User: The target is large ribosomal subunit protein uL23, from the Patescibacteria group.

Target sequence: MLKILEPLMTEKSLNLASRGWYSFMVNREAKKREIAQRIGAQFKVHVTNVRTISVKGKTTRTGKKRLLKSASPWKKAMVHLKPNEKIDLFAVETPKK

Starting antibody Fv, numbered sequentially along each chain: VH: EVQLVESGGGLIQPGGSLRLSCVVSGFTVSKNAMSWIRQAPGKGLEWVSVILNTGSIAYADSVKGRFTISRDSSQNTLYLQMNSLRAEDTAVYYCARIRKSGNAWGQGTLVTVSS VL: DIQMTQSPSPLSASVGDRVTITCQASQDVFDLLNWYQQKPGKAPKLLIHDASSLEAGVPSRFSGSGSGTDFTFTISSLQPEDIATYYCQQRFLGTLTFGGGTKVEIK

Predicted structure:
Amino acid sequence: MLKILEPLMTEKSLNLASRGWYSFMVNREAKKREIAQRIGAQFKVHVTNVRTISVKGKTTRTGKKRLLKSASPWKKAMVHLKPNEKIDLFAVETPKK
Amino acid sequence: EVQLVESGGGLIQPGGSLRLSCVVSGFTVSKNAMSWIRQAPGKGLEWVSVILNTGSIAYADSVKGRFTISRDSSQNTLYLQMNSLRAEDTAVYYCARIRKSGNAWGQGTLVTVSS
Amino acid sequence: DIQMTQSPSPLSASVGDRVTITCQASQDVFDLLNWYQQKPGKAPKLLIHDASSLEAGVPSRFSGSGSGTDFTFTISSLQPEDIATYYCQQRFLGTLTFGGGTKVEIK
Repeated sequence: MLKILEPLMTEKSLNLASRGWYSFMVNREAKKREIAQRIGAQFKVHVTNVRTISVKGKTTRTGKKRLLKSASPWKKAMVHLKPNEKIDLFAVETPKK
Repeated sequence: EVQLVESGGGLIQPGGSLRLSCVVSGFTVSKNAMSWIRQAPGKGLEWVSVILNTGSIAYADSVKGRFTISRDSSQNTLYLQMNSLRAEDTAVYYCARIRKSGNAWGQGTLVTVSS
Repeated sequence: DIQMTQSPSPLSASVGDRVTITCQASQDVFDLLNWYQQKPGKAPKLLIHDASSLEAGVPSRFSGSGSGTDFTFTISSLQPEDIATYYCQQRFLGTLTFGGGTKVEIK
């Protein structure tokens, strides 16, 4: 079940976006179909492909108790869009009230 | 009416720390994308940081690791914590709400970093 | 960061002239490009959003065009009150980089 969907705004993410790939942080158990559906609905775009990447390298090597807290609860998702479609992170509509 | 009021600027020595505040009214700080933008005397506008309504944060390379943007919904306030200040951080700091249209800016608060 | 190259800087023109300012992005930003006006001692004022859409209350002599990487801002007939510095700003993927600015002066 998709619980976390946050855009990644790094230099690498900007570079990938020039090729139509948009980067997000998602919870580890999120499935590709859920990610595509949520992004498609939220940004009104057509997601053509989804890739996910495990996030590693989280902690220092200090004692064993630190190792137990180092497991990442999230992963990186990259979505590809139809040509000429964009994600506008500032276009969030507020309810009329 | 939408208002943004910055405060917390002043004179500080290099290496010092300062926290800027931006109290907003007419909208909810946590439901909007908020940004800090600065302008050194006689120079152009420079983006500093943004926090999206989702809570996602980005920083300009020049401040990454030294500055922290945050917000407090209960006080309807945006913050910029500035550490390890340098002379080149001297600028008027603006708080802004960023949307497709209807962006709003505060009046700015001056930060001077000088020994 | 996406680099925004703005020209000319500075610019001198006479009242009534057509003024054109250009802005080039280092990568495709679609139409997510704004134009601001700033007068001395004041905060910037948004004039044009999303490349070509005029903000409410902004005079129709101001216009913008372009998409992708190349953008143009035009004042059709320069007025004395239009003396200011103009900035482009992209807002693609959460970053908000500005062009270097164009100071418009009367000859």

Expert: All structures and binding outcomes here are computed, and none has been tested by experiment.

User: For the first step, is VH S56I likely to hurt the interaction with the target?

Expert: Yes, it is predicted to hurt. VH S56, in CDR-H2, hydrogen-bonds to the backbone of target P7. Isoleucine rests against target E6, P7 and M9 but has no hydroxyl to make that bond, which probably outweighs the added packing. Contacts from VL I2 to target L14 and from VL L93 to target A17 also disappear. The starting sequence remains the working design.

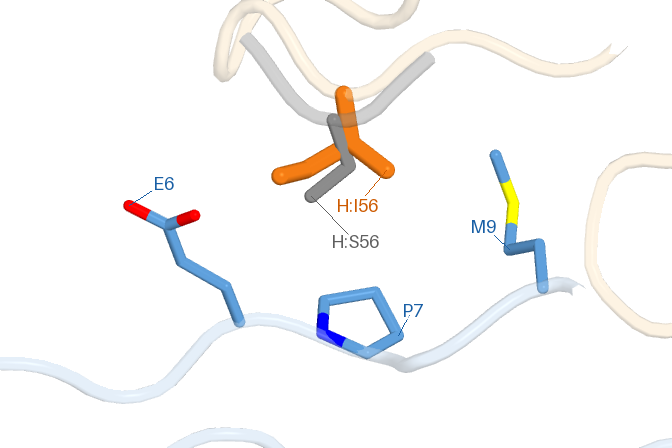
VH S56I beside target E6, P7 and M9, with the old side chain in gray, the new one in orange and target residues in blue. The close-ups each come from a single predicted structure, whose polar contacts are dashed; some don't hold up in repeat predictions, and the text doesn't count them.

User: Does VL R91F damage the interface?

Expert: Yes, predicted binding suffers. VL R91, in CDR-L3, forms a salt bridge with target D88 and lies against target F90. Phenylalanine keeps only the F90 contact, and the acidic VL D50 now sits near target D88. Removing a positive charge beside that carboxylate is the likely cost, so the arginine stays.

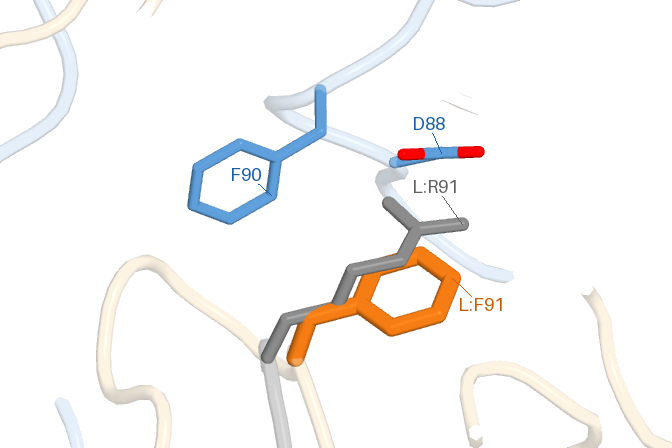
VL R91F with target D88 and F90.

User: What is the expected affinity change for VH V29I?

Expert: None to speak of is predicted. Neither valine nor isoleucine at this CDR-H1 position makes a lasting contact with the target. VL D50 approaches target D88 here too, so that proximity alone seems to cost little. The working design is unchanged.

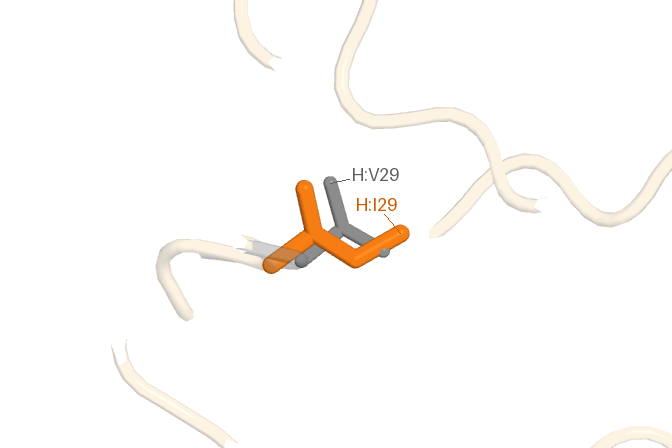
VH V29I, with no target residue near enough to be drawn.

User: Could VH N53H, VH T54W, VH K100R and VL L93N together weaken the interaction?

Expert: Unlikely; they are predicted to strengthen it, and all are carried into the working design. In CDR-H2, VH T54 only grazes target E6 and P7, whereas tryptophan covers both and reaches the hydrophobic target F43 and L89. Next door, VH H53 gives up the asparagine's faint touch on target V92.

In CDR-H3, VH K100 pairs with target D88 and contacts target A91, while the arginine in this model instead makes a backbone-to-backbone hydrogen bond with target F90. In CDR-L3, VL N93 keeps the leucine's contacts with target L14 and A17 but loses target Y22. The tryptophan's broad ring is a plausible source of the gain, though this step cannot separate the substitutions.

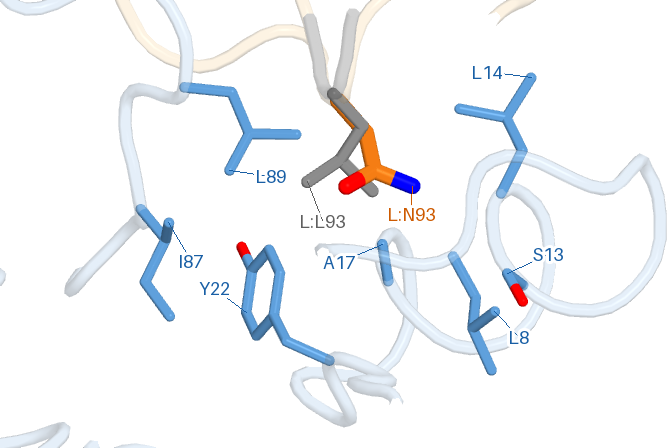
VL L93N among target residues including L14, A17 and Y22.

User: I'm thinking about VH S56I on this new background. Worth it?

Expert: Probably not; binding is predicted to fall. Isoleucine again trades the hydrogen bond to the target P7 backbone for packing against target E6, P7 and M9, and VH A58 loses touch with M9. The same result on both backgrounds suggests that this spot suits a small hydrogen-bond donor. Serine stays.

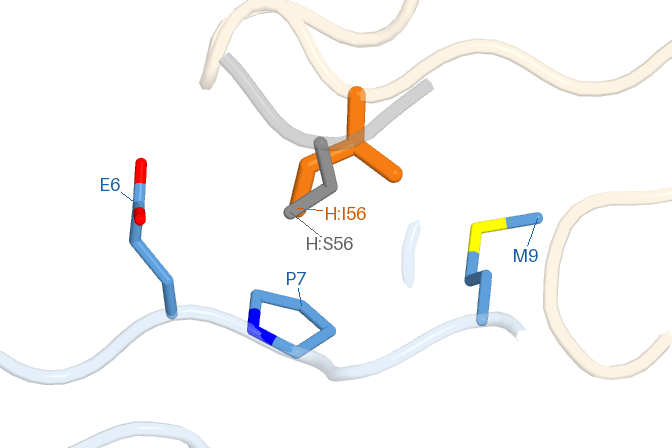
VH S56I next to target E6, P7 and M9.

User: In what direction, if any, would VL F30W, L32F, T95E and L96F together move binding?

Expert: Sharply downward in the prediction, so the set is dropped. In the working design's CDR-L1, VL F30 lies along target N84, E85 and K86, and VL L32 meets target K86 and D88. In CDR-L3, VL L96 touches target F90, while VL T95 has no consistent partner. The variant cannot be placed reliably on the target, so its contacts are unknown. The larger rings may crowd the interface, but no single substitution can be blamed.

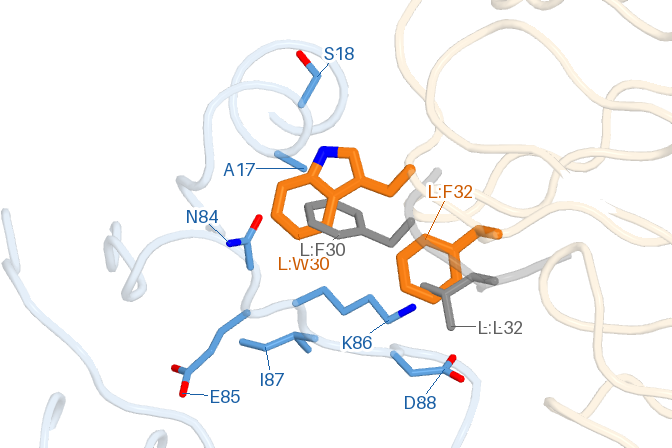
VL F30W and L32F near target N84, E85, K86 and D88.

User: Is VH I98M likely to hurt the interaction?

Expert: No, the predicted interaction stays about the same. Both side chains at this CDR-H3 position press against target F90, and flexible, nonpolar methionine seems to serve the ring about as well. The working design keeps isoleucine.

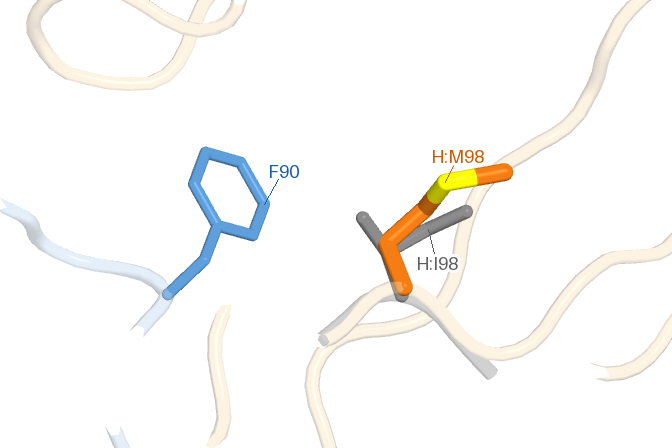
VH I98M beside target F90.

User: Do VL F30L, D31N, L32H and N93Q together damage the interface?

Expert: Yes, predicted binding suffers badly. VL L30 keeps target K86 but loses the phenylalanine's reach to target N84 and E85. VL N31 replaces a salt bridge to target K86 with a hydrogen bond, and VL H32 touches target D88 but no longer K86. VL F92 also shifts from target Y22 to S18.

VL Q93 does add packing with target Y22 and L89, plus a hydrogen bond to the target I87 backbone. The looser hold of CDR-L1 around target K86 may outweigh this, although the effects are not isolated. None of these substitutions is kept.

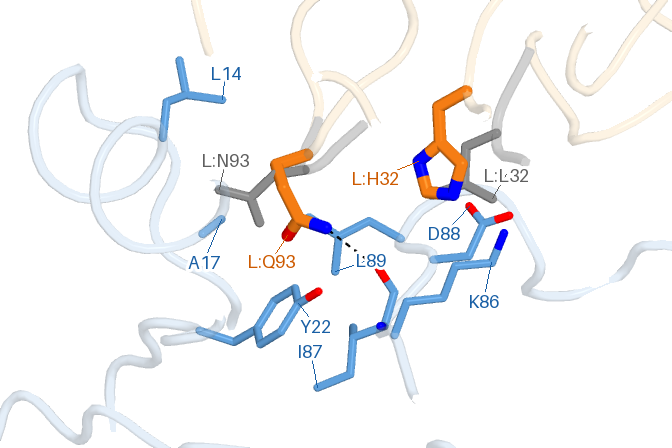
VL N93Q and L32H with target residues including Y22, K86, I87, D88 and L89.

User: What is the expected affinity change for VH V50N?

Expert: A decrease is predicted, so valine stays. This CDR-H2 position contacts target F90 before and after, so the contacts alone do not explain it. A polar amide is probably a poorer neighbor for the ring, since burying it sheds water without an evident hydrogen bond in return.

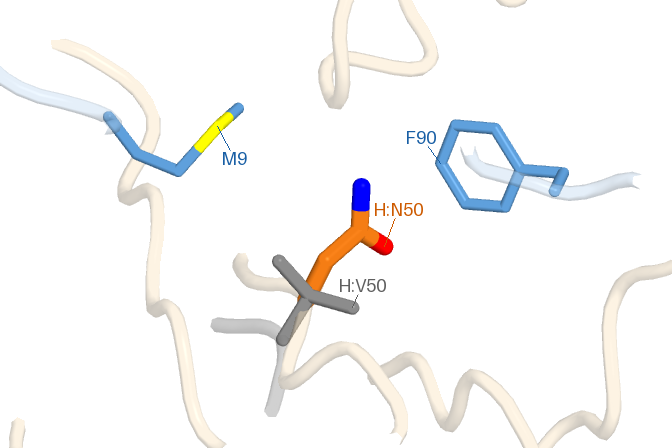
VH V50N near target M9 and F90.

User: Could VL L96Y weaken the interaction?

Expert: Yes, it is predicted to weaken it, and leucine is retained. Tyrosine still meets target F90, but VL F92 leaves target Y22 for S18, and VH H53 picks up target V92. The bulkier, more polar side chain may fit poorly beside target F90 and nudge CDR-L3 out of place.

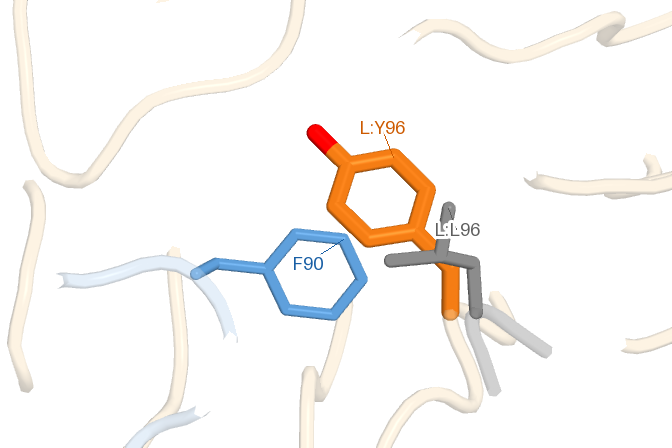
VL L96Y beside target F90.

User: How about VH S56G, VH A58L, VH R99D and VL G94L together? Worth it?

Expert: Probably not; binding is predicted to fall steeply, with no trustworthy bound arrangement to inspect. In the working design, VH S56 bonds to the target P7 backbone and VH A58 contacts target M9. VH R99, in CDR-H3, just brushes target F90, as VL G94, in CDR-L3, does target M9, L89 and F90. Losing the hydroxyl, forcing leucines into small spaces or reversing a charge could each contribute. The working design stands.

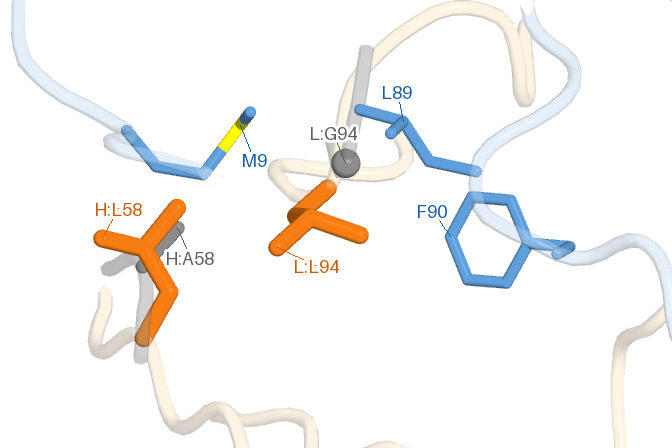
VL G94L and VH A58L near target M9, L89 and F90.

User: Which way, if at all, would VL N93W move binding?

Expert: Upward, according to the prediction, and it joins the working design. Asparagine touches only target L14 and A17. Tryptophan keeps those, extends to target P7, Y22, F24, I87 and L89, and hydrogen-bonds to the target L8 backbone. VL Q27 also gains a contact with target S18.

This substitution is made alone, so the gain belongs to it. The indole appears to fill a largely hydrophobic pocket that asparagine leaves open, while offering an NH suited to a backbone carbonyl.

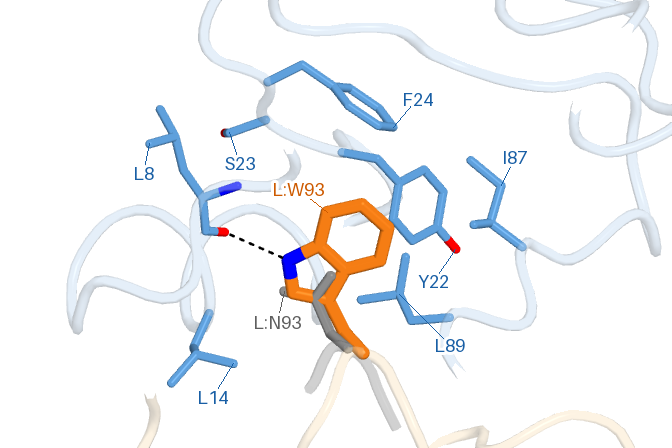
VL N93W among target L8, L14, Y22, F24, I87 and L89.

User: Are VL R91K, F92L, W93D and L96S together likely to hurt the interaction?

Expert: Yes, a large loss is predicted, and they are discarded. They replace much of the CDR-L3 surface: VL R91 on target D88 and F90, VL F92 on target A17 and Y22, VL W93 in its pocket, and VL L96 on target F90. The model finds no dependable placement for the variant. Shrinking the nonpolar side chains and offering a carboxylate to a hydrophobic pocket are plausible causes, though their shares are unknown.

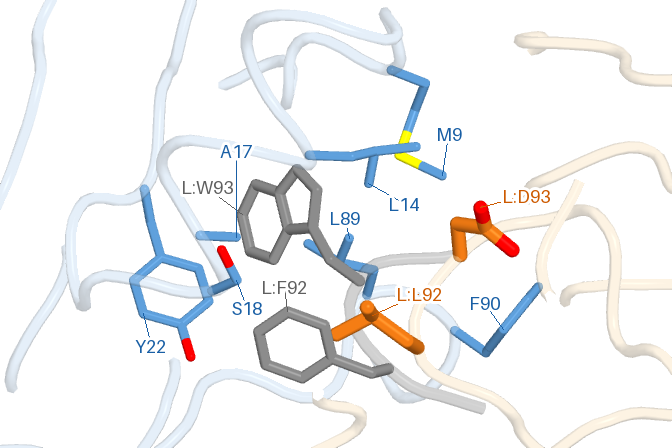
VL W93D and F92L with target residues including L14, A17, Y22 and L89.

User: Does reverting with VH R100K damage the interface?

Expert: No, predicted binding holds. In the current model, arginine forms a salt bridge with target D88, touches target A91 and makes the backbone hydrogen bond with target F90. Lysine does all of this too, which suggests that either long, positive side chain serves. Arginine remains.

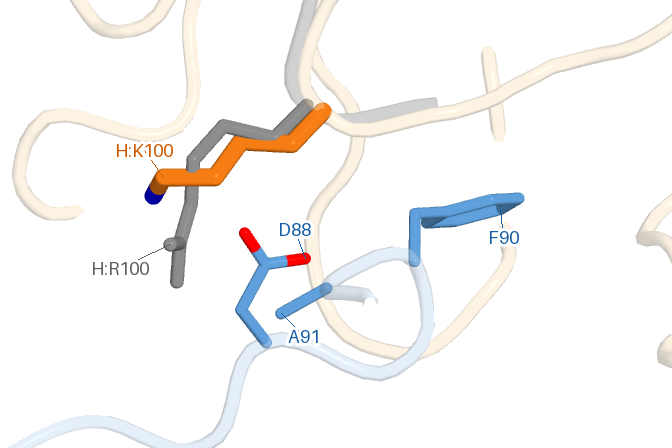
VH R100K with target D88, F90 and A91.

User: What is the expected affinity change for VH I98L?

Expert: Essentially none is predicted. Leucine sits against target F90 as isoleucine does, and VL F92 adds a contact with target S18 to no evident benefit. Together with the methionine result, this suggests some freedom of shape among similarly sized hydrophobic residues here. Isoleucine stays.

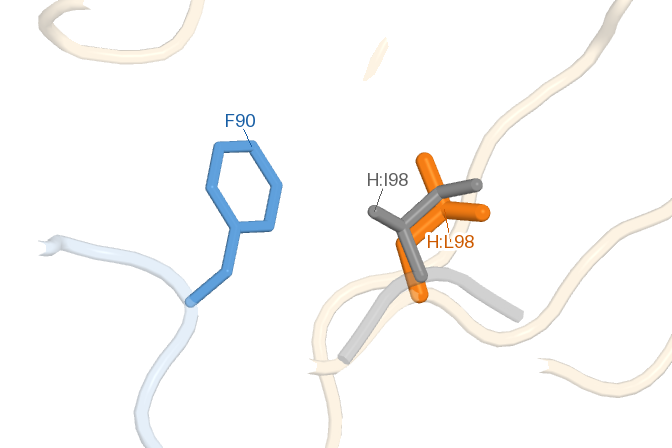
VH I98L beside target F90.

User: Which design comes out best, and what does this target want from a binder?

Expert: The best is the working design, carrying VH N53H, T54W and K100R and VL L93W, the last reached by way of asparagine. It is predicted to bind better than the start, with a confidently modelled interface.

Final sequence: VH: EVQLVESGGGLIQPGGSLRLSCVVSGFTVSKNAMSWIRQAPGKGLEWVSVILHWGSIAYADSVKGRFTISRDSSQNTLYLQMNSLRAEDTAVYYCARIRRSGNAWGQGTLVTVSS VL: DIQMTQSPSPLSASVGDRVTITCQASQDVFDLLNWYQQKPGKAPKLLIHDASSLEAGVPSRFSGSGSGTDFTFTISSLQPEDIATYYCQQRFWGTLTFGGGTKVEIK

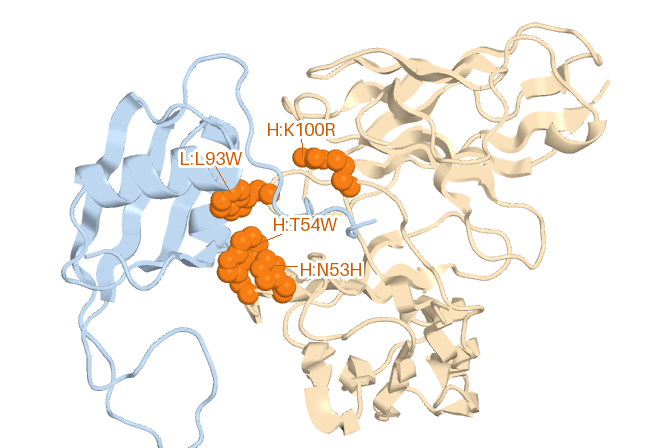
The whole final complex, with the target in pale blue, the binder in pale orange and side chains that differ from the start as orange spheres.

The predictions favor a nonpolar cradle for target F90, built from VH A33, V50, L52 and I98 and VL L96, with methionine or leucine also tolerated at VH 98. They favor tryptophan at VL 93, in the pocket lined by target L14, Y22, F24, I87 and L89. Tryptophan at VH 54 covers target P7, F43 and L89 and bonds to the target L5 backbone, though its benefit is never isolated.

Around these patches, the models favor positive charges facing target D88, with arginine at VL 91 and arginine or lysine at VH 100, and a serine hydroxyl at VH 56 for the target P7 backbone. VL F30, D31 and L32 around target K86 look worth keeping, although they are only changed in groups.

The predictions argue against polar or bulkier replacements beside target F90, such as VH V50N and VL L96Y, and against trading the VL R91 salt bridge or the VH S56 hydrogen bond for a purely hydrophobic side chain.